The starting design is a 125-residue nanobody directed at a metal-binding protein from Bacillota.

Target sequence: MEYSVENFKVQAKKFGFSNASELNTNALVFMPEVRQMCNSDLCHSYNKNWMCPPAIGSLENASQKVKDYSFGMIVQTTAQMEDEFDYETIQSTETKHKHNFQKLITELKKEYPEILPMSSGTCSICNKCTYPEQPCRFPDKAFGSMESYGLWVSKVCELSSIPYYYGKNTLTFTSCYLLK

Starting nanobody: EVQLVESGGGVVQPGRSLRLSCAASGFTFKDSSFHWVRQAPGKGLEWIGNILSLGLTDYNPSLKSLVTISRDDSTNTLYLQMNSLRAEDTAIYYCARDSGFSMSQPSLPAYLDSWGKGTLVTVSS

The two are predicted to dock like this:
């Protein structure tokens, strides 16, 4: 049986997230505009690992994969920065979010073994990705970002009734899990 | 060299409208996403909204009814239209290019890799 919204929030907070909400997979919108940003390779991950375009597949293939999932959970870690140059808080918040994201994957897999996690950045499991010469070393653990699937994070937040932006001098990392 | 130059600021009466421009050079404008942010005197940096490379926009909910972001890829220019201006809209307004690294918090300097110098908007009677 699916998690209730209240159970999602309780579990997410237990694992160190500041907020969480249910994600309705049927309402997700897959945007060529987001893929165009990936194709421009400003983040330097395009065509360099198995979980980024083009290896992750076309926008159509990504949308079909997401549609196999019944529901999801969006999770956030928010911190208040001292000022806009508070790199210590930025780095510690990112590290905390990614660590807690991984921990909750392990717990959710007990009930949802085919979980599809979508992180707030490119896949970083390996120091050097085997792409393209060899198959992914961890095909059951590797995951990409929402953007690599063509999802616009602020729109996903809007559709999930959870804020994307928490106000002046705040920092929020947003990730999700798809479940079936 | 990447450059972003804001213009159109100045003194304006409450209730009026103002259009800010941001001229870009030194990179492929049409492939980039951009943000407008502002900072009122003595306050923290506030995200206004962003615009993707193909023109889709998203906004800070508290400002959404008052602002519109647009772009003209033929002139490499980004715009911020502000309506029904209030005294609390007094701020330095910046345009900035999205690094593409993380979309979780695009209003932060660490994730906006090029910034303009800003243009001051003063709303006063």
């Amino acid at each position: 049986m699916e998690y209730s919204v209240e159970n999602f929030k309780v579990q997410a907070k237990k694992f160190g997230f500041s907020n969480a909400s249910e994600l309705n997979t049927n309402a997700l919108v897959f945007m060529p505009e987001v893929r165009q940003m990936c194709n421009s390779d400003l983040c330097h991950s395009y065509n360099k690992n198995w979980m980024c375009p083009p290896a992750i597949g076309s926008l159509e293939n990504a949308s079909q994969k997401v549609k196999d999932y019944s529901f999801g959970m969006i999770v956030q870690t928010t911190a208040q920065m001292e000022d806009e140059f508070d790199y210590e808080t930025i780095q510690s918040t990112e590290t905390k979010h990614k660590h807690n994201f991984q921990k909750l994957i392990t717990e959710l897999k007990k009930e949802y073994p085919e979980i599809l996690p979508m992180s707030s950045g490119t896949c970083s499991i390996c120091n050097k990705c085997t792409y393209p010469e060899q198959p992914c070393r961890f095909p059951d653990k590797a995951f990409g970002s929402m953007e690599s699937y063509g999802l616009w994070v602020s729109k996903v937040c809007e559709l999930s009734s959870i804020p994307y932006y928490y106000g002046k001098n705040t920092l929020t990392f947003t990730s999700c899990y798809l479940l079936k | 060299e990447v450059q972003l130059v804001e213009s159109g600021g100045g003194v304006v009466q409450p209730g009026r409208s103002l259009r800010l421009s941001c001229a870009a050079s030194g990179f492929t404008f049409k492939d980039s996403s951009f943000h407008w942010v502002r900072q009122a005197p003595g306050k923290g940096l506030e995200w206004i909204g962003n615009i993707l490379s193909l023109g889709l926009t998203d906004y800070n909910p508290s400002l959404k009814s008052l602002v519109t972001i647009s772009r003209d890829d033929s002139t490499n220019t980004l715009y911020l239209q502000m309506n029904s201006l209030r005294a609390e809209d007094t701020a330095i307004y910046y345009c900035a290019r999205d690094s593409g690294f993380s979309m979780s918090q695009p209003s932060l300097p660490a994730y906006l890799d090029s910034w303009g110098k800003g243009t001051l908007v003063t709303v006063s009677s």

Residues are numbered sequentially along each chain, without an antibody numbering scheme. All structures and binding changes here are computed, not measured in the lab.

The nanobody sits on the target mainly through CDR2, CDR3 and one face of its framework. In CDR2, L52, L54 and L56 cover a patch formed by target M31, E33, Q36, M37 and W152, while D58 hydrogen-bonds to target S154. In CDR3, M103 lies against target M37 and E147, and residues 108 to 111 reach a second patch around target E84, Y87 and I90. Framework residues W47 and N60 meet target Y165. Each step makes one substitution in the parent, meaning the best design so far, and is judged against it.

The first step is P109I in CDR3, where the proline rests against target E84. The mutant is predicted to be strongly affinity-enhancing, and it becomes the parent. The isoleucine keeps E84 and adds target F85. Binder L45 and A110 also reach F85, and binder P61 meets target Y165, although the framework loses backbone hydrogen bonds to target N169 and Y165. Exchanging a rigid proline for a larger aliphatic residue probably lets the loop settle better around the aromatic ring.

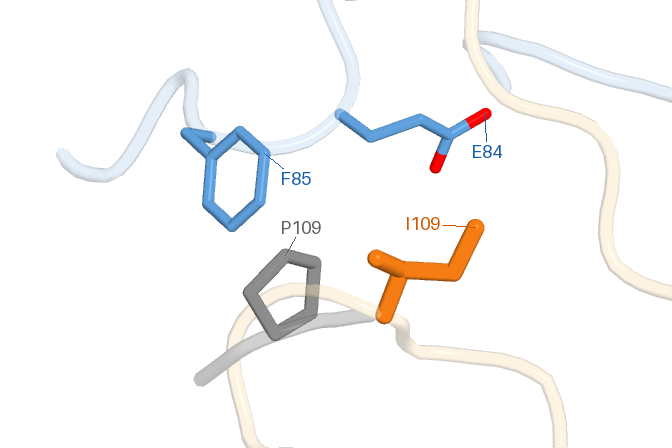
P109I beside target E84 and F85, with the old side chain in gray, the new one in orange and target residues in blue. The close-ups each come from a single predicted structure, whose polar contacts are dashed; the discussion ignores those that don't recur across predictions.

Next door in CDR3, L108V shortens a leucine that touches target I90. Its predicted affinity class is compromised, so the leucine stays. Valine still touches I90, and binder Y111 now does too, so the contacts alone do not explain the loss. A shorter side chain, branched close to the backbone, may fit this site less comfortably.

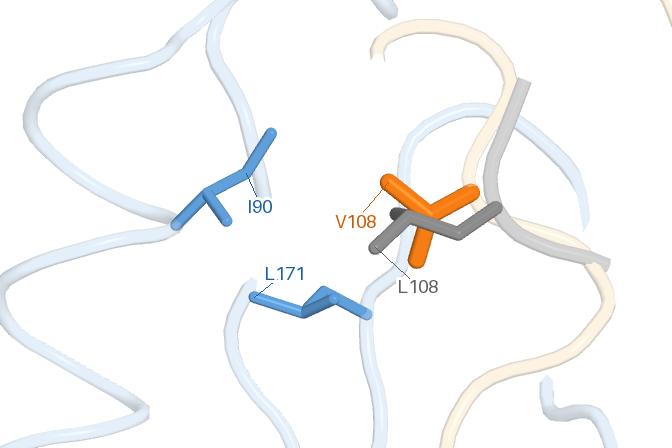
L108V with target I90 and L171.

In CDR2, L56K puts a lysine in place of a leucine lying against target M31 and E33. The predicted effect on binding is strongly negative, and the parent is retained. The variant cannot be placed reliably on the target, so its contacts are unknown. A plausible reading is that this position needs a nonpolar side chain, and that a nearby glutamate does not repay the cost of partly burying a charge.

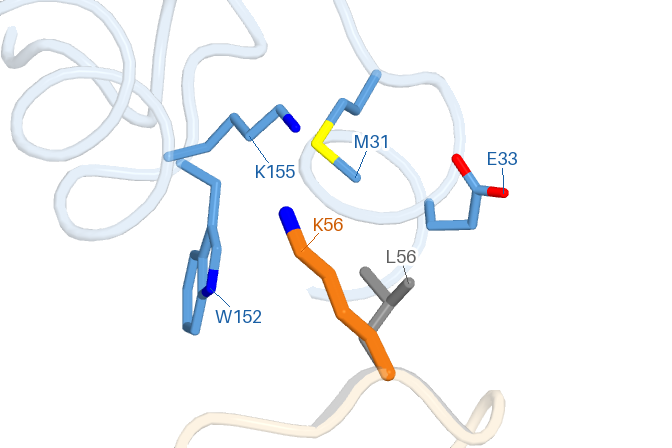
L56K, laid onto the parent's pose, with target M31, E33, W152 and K155.

L54N changes the CDR2 leucine that leans on target E33 and Q36. When binding is modelled, the result is a large loss relative to the parent, and the substitution is dropped. The asparagine hydrogen-bonds to the backbone of E33 but gives up the leucine's close packing, and binder M103 loses touch with target E147. The new bond apparently cannot make up for the lost nonpolar surface.

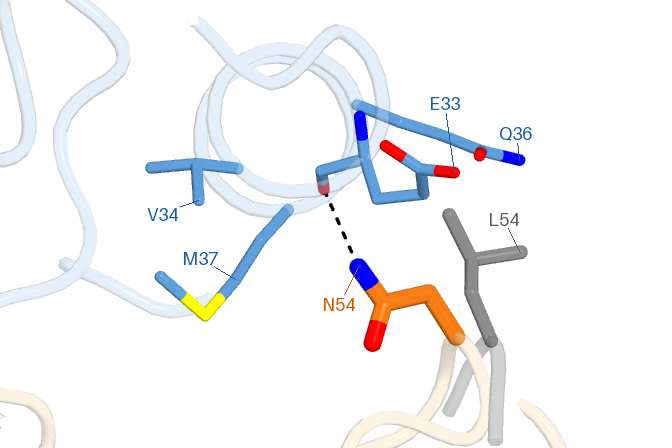
L54N among target E33, V34, Q36 and M37.

L54R replaces the same leucine, beside target E33 and Q36, with arginine. This variant's affinity is estimated to be close to that of the parent, which keeps its leucine. Arginine retains both contacts, reaches target M37 and hydrogen-bonds to Q36. Its long aliphatic stem can probably stand in for leucine in a way that the short asparagine cannot.

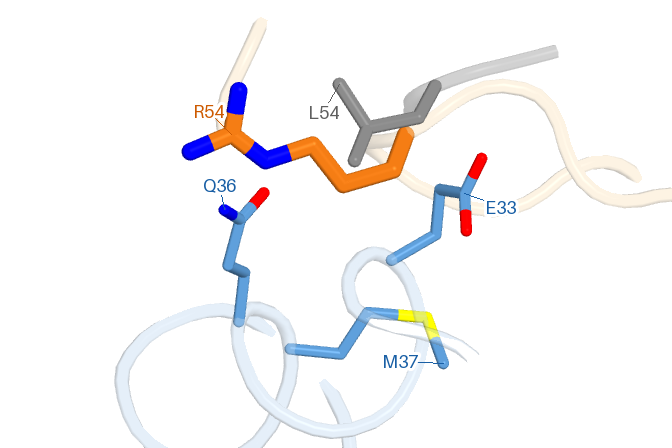
L54R with target E33, Q36 and M37.

Back in CDR3, I109L swaps the isoleucine touching target E84 and F85 for its isomer. The prediction classifies it as affinity-neutral, and isoleucine stays. Leucine contacts E84 but not F85, while binder M103 picks up target C43. This suggests that direct contact between position 109 and F85 is not the whole reason for the earlier gain.

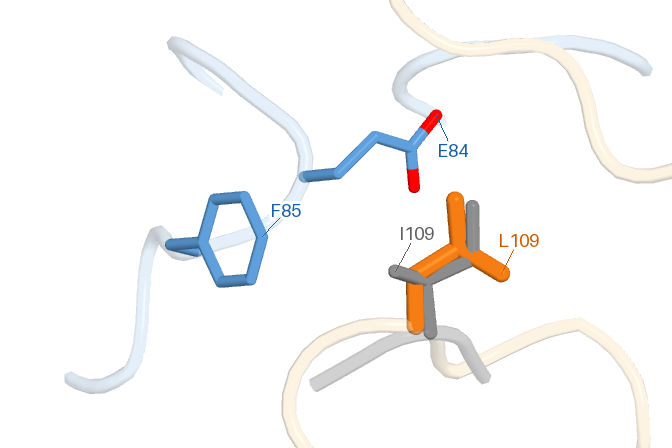
I109L next to target E84 and F85.

D58Y replaces a CDR2 aspartate that lies against target W152 and hydrogen-bonds to both it and target S154. Predicted affinity is severely compromised, and the variant is set aside. No dependable bound arrangement emerges for it. Tyrosine is much bulkier and lacks the carboxylate, so it probably cannot reproduce the aspartate's short-range polar interactions.

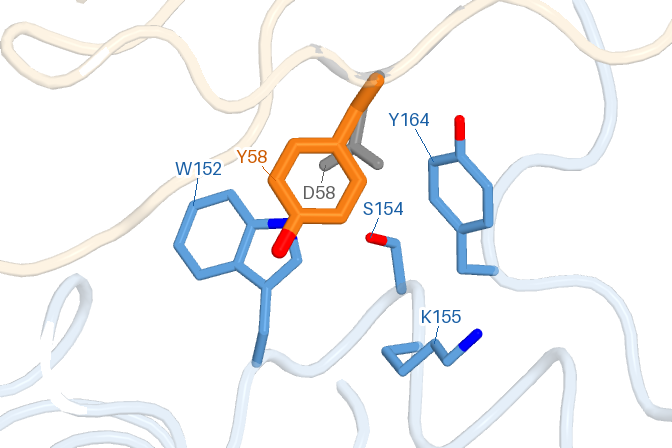
D58Y, superimposed on the parent's pose, with target W152, S154, K155 and Y164.

L108M returns to the CDR3 leucine beside target I90. The computed effect on binding is neutral, leaving the parent unchanged. Methionine holds on to I90 and extends to target F173. Taken with the valine result, this suggests that the position needs about the reach of a leucine and gains little from more.

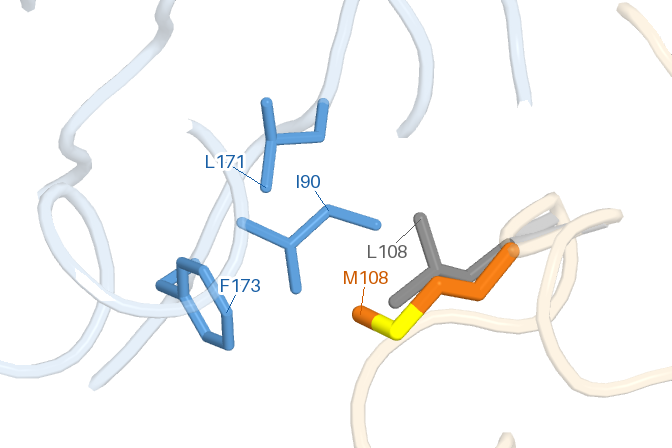
L108M with target I90, L171 and F173.

S53V alters a CDR2 serine that only grazes target M37 and L42. Modelled binding comes out level with the parent, and the serine remains. The valine makes no consistent contact with the target, so its added hydrophobic surface presumably goes unused.

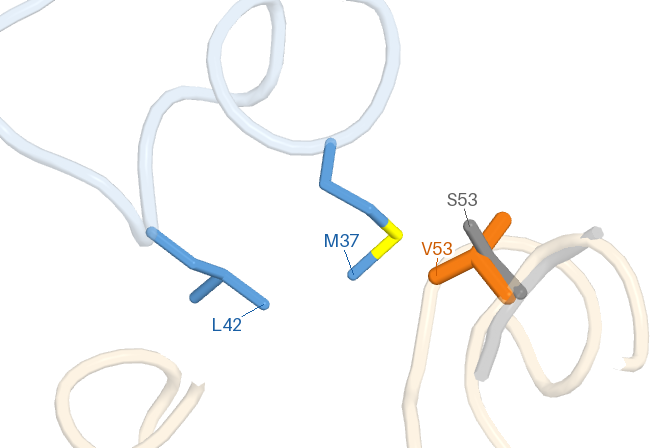
S53V near target M37 and L42.

In CDR3, Q105I replaces a glutamine that hydrogen-bonds to the backbone of target T172 and touches target F173. The variant's affinity is estimated to be higher than the parent's, and Q105I is carried forward alongside P109I. Isoleucine gives up the hydrogen bond and nestles against target L171 and F173, while binder S104 gains a hydrogen bond to target E147. The nonpolar side chains on this target strand seem to prefer a hydrophobic partner, and the neighboring bond may help too.

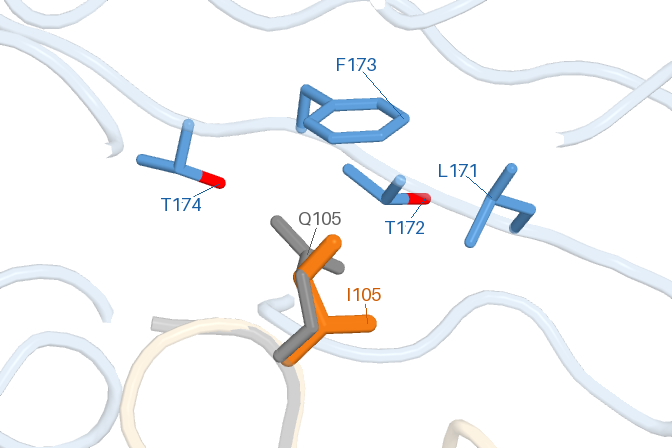
Q105I along target L171, T172, F173 and T174.

Y59F removes the hydroxyl from a CDR2 tyrosine whose backbone hydrogen-bonds to target Y164. The mutant is predicted to be affinity-neutral and is not kept. Phenylalanine makes the same bond, as expected for a main-chain interaction, so the hydroxyl appears to contribute little.

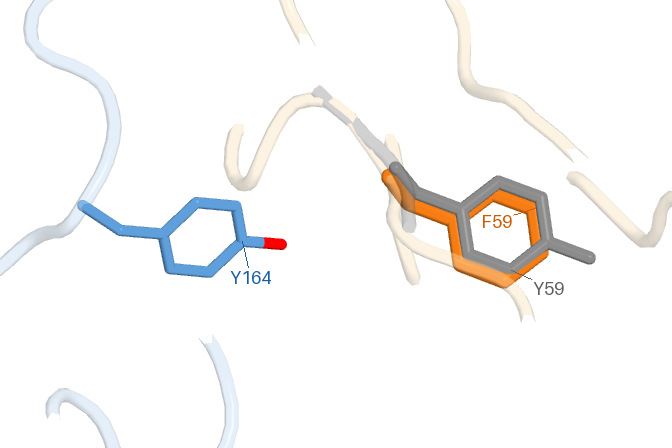
Y59F with target Y164.

A110L enlarges a CDR3 alanine that sits against target F85 and Y87 and hydrogen-bonds to Y87 through its backbone. Computed affinity is heavily compromised, so the alanine stays. Leucine touches both rings, but the hydrogen bond disappears. Binder L45 and I109 lose F85, and binder Y59 loses its bond to target Y164, while L45 shifts to target E84 and binder L108 picks up target M81 and L171. The extra bulk probably pushes a snug interface out of position.

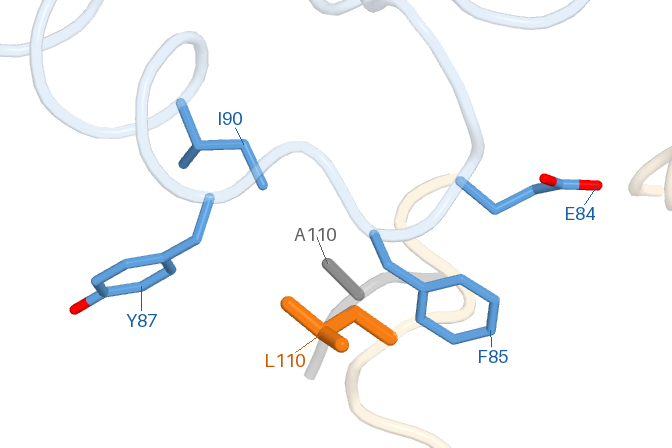
A110L among target E84, F85, Y87 and I90.

A110M puts an unbranched, flexible side chain at the same site against target F85 and Y87. The expected effect on binding is negative, and alanine is again retained. Methionine touches both rings and target I90, but the backbone hydrogen bond is lost, as are the contacts of binder I109 with F85 and binder Y111 with Y87. Flexibility may soften the penalty compared with leucine, yet both variants point to a site best filled by a small residue.

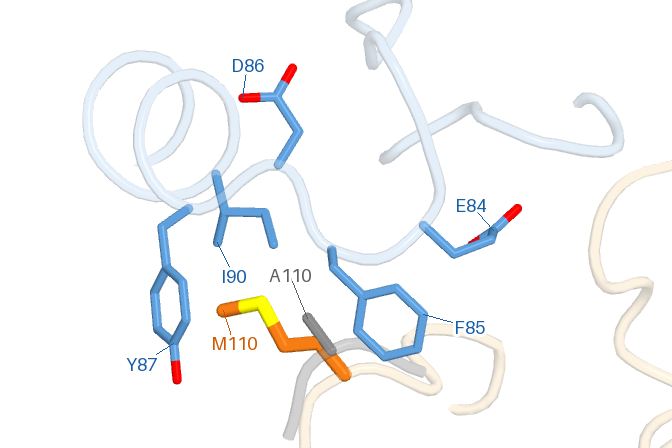
A110M with target E84, F85, D86, Y87 and I90.

In CDR2, L52Y introduces an aromatic ring where leucine contacts target M37 and W152. When binding is modelled, the result is a gain over the parent, and L52Y joins Q105I and P109I. Tyrosine keeps M37 and trades W152 for target L42. Binder M103 gains a contact with target V153 and a backbone hydrogen bond to target E147, and the backbone of framework G44 bonds to target K168. In exchange, binder L56 leaves target E33, binder D58 stops packing against W152, and binder Y59 loses its bond to target Y164. The ring may fill the space by M37 and L42 better, though the wider rearrangement could matter as much.

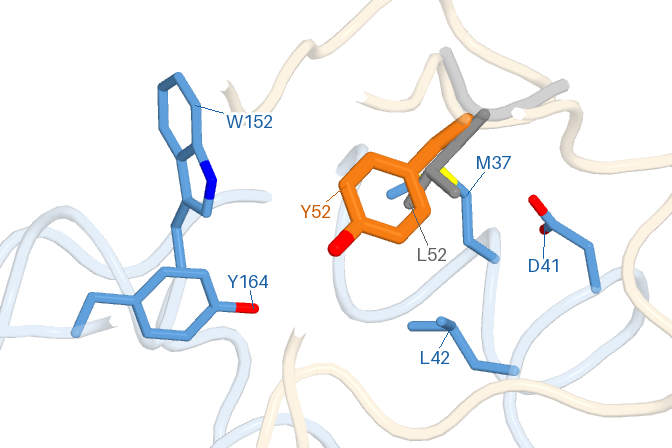
L52Y with target M37, D41, L42, W152 and Y164.

L54R is now made in this new parent, where the CDR2 leucine touches target E33, Q36 and M37. Affinity is estimated to be close to the parent's, and leucine is kept. Arginine touches the same residues, which supports the idea that a sufficiently long nonpolar stem is what counts here.

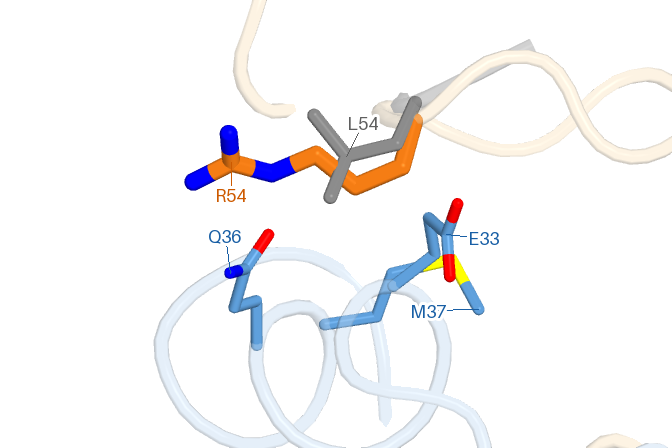
L54R in the later parent, beside target E33, Q36 and M37.

In CDR1, S33T adds a methyl group to a binder serine that touches target D41. The substitution is classed as affinity-neutral in the prediction and is not adopted. Threonine has no persistent contact with the target, which suggests that the serine's contact is worth little.

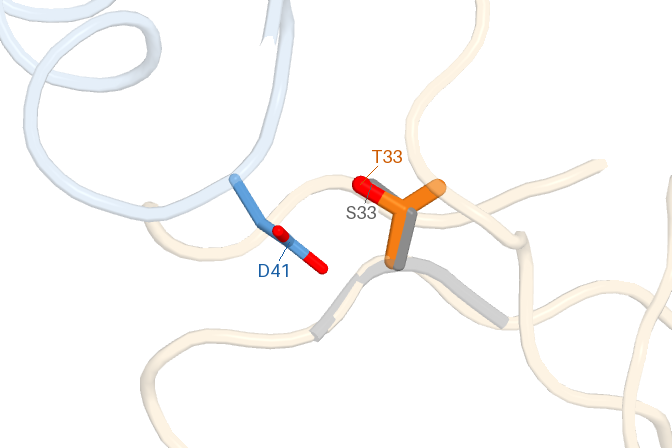
S33T near target D41.

Also in CDR1, D31G removes the side chain of a binder aspartate resting against target S40. Predicted affinity is essentially unaltered, and the parent stands. Glycine only brushes target S40 and D41, so this position seems to be peripheral to the interface.

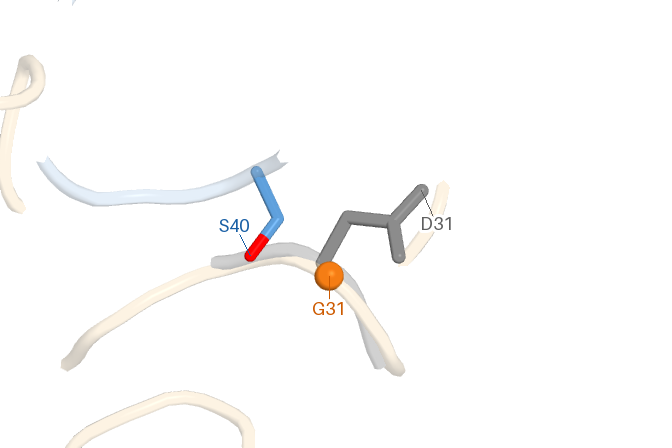
D31G with target S40.

I109N puts a polar amide in place of the CDR3 isoleucine against target E84 and F85. The predicted effect on binding is strongly negative, and isoleucine is retained. Asparagine keeps only E84. Binder A110 loses F85 and its backbone hydrogen bond to target Y87, and framework G44 loses its bond to target K168, although binder L45 and E46 pick up E84 and K168, respectively. Since leucine is tolerated without touching F85, the likely requirement is a sizable aliphatic residue that keeps the surrounding loop seated.

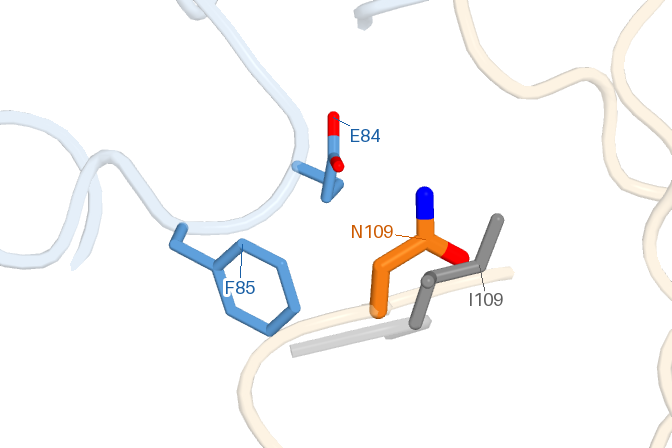
I109N beside target E84 and F85.

The best design of the series carries L52Y, Q105I and P109I. It is predicted to bind far better than the starting nanobody, and its interface is modelled with confidence.

Final nanobody: EVQLVESGGGVVQPGRSLRLSCAASGFTFKDSSFHWVRQAPGKGLEWIGNIYSLGLTDYNPSLKSLVTISRDDSTNTLYLQMNSLRAEDTAIYYCARDSGFSMSIPSLIAYLDSWGKGTLVTVSS

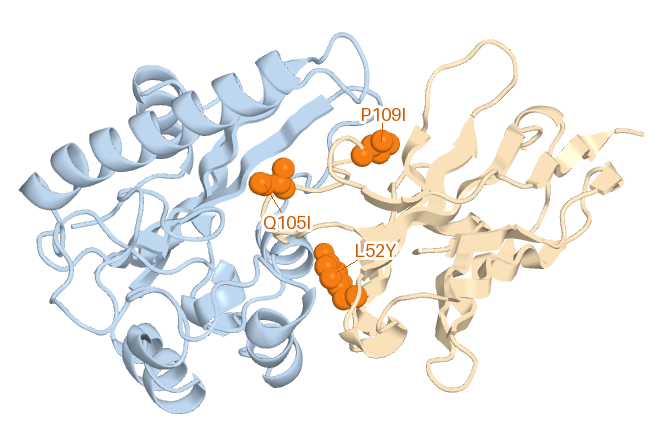
The whole final complex, with the target in pale blue, the binder in pale orange and the side chains of Y52, I105 and I109 as orange spheres.

For this target, the predictions favor a binder whose CDR3 brings well-sized hydrophobic side chains to the target's nonpolar patches. That means isoleucine at 105 against target F173, leucine or methionine at 108 against target I90, and isoleucine or leucine at 109 near target E84 and F85. Position 110 does best as a small alanine, which lets its backbone bond to target Y87. In CDR2, they favor tyrosine at 52 against target M37 and L42, leucine or arginine at 54 along the target helix, and leucine at 56 by target M31. Aspartate at 58 supplies hydrogen bonds to target W152, S154 and Y164.

Binder M103 and S104 also engage the region around target E147, and the framework rests on target Y165 and F85, though none of these binder positions is varied here. The substitutions tried at binder positions 31, 33, 53 and 59 make little predicted difference. The changes to avoid, according to the predictions, are a short polar residue at 54 or 109, proline at 109, lysine at 56, a bulky aromatic at 58, a shortened side chain at 108 and added bulk at 110.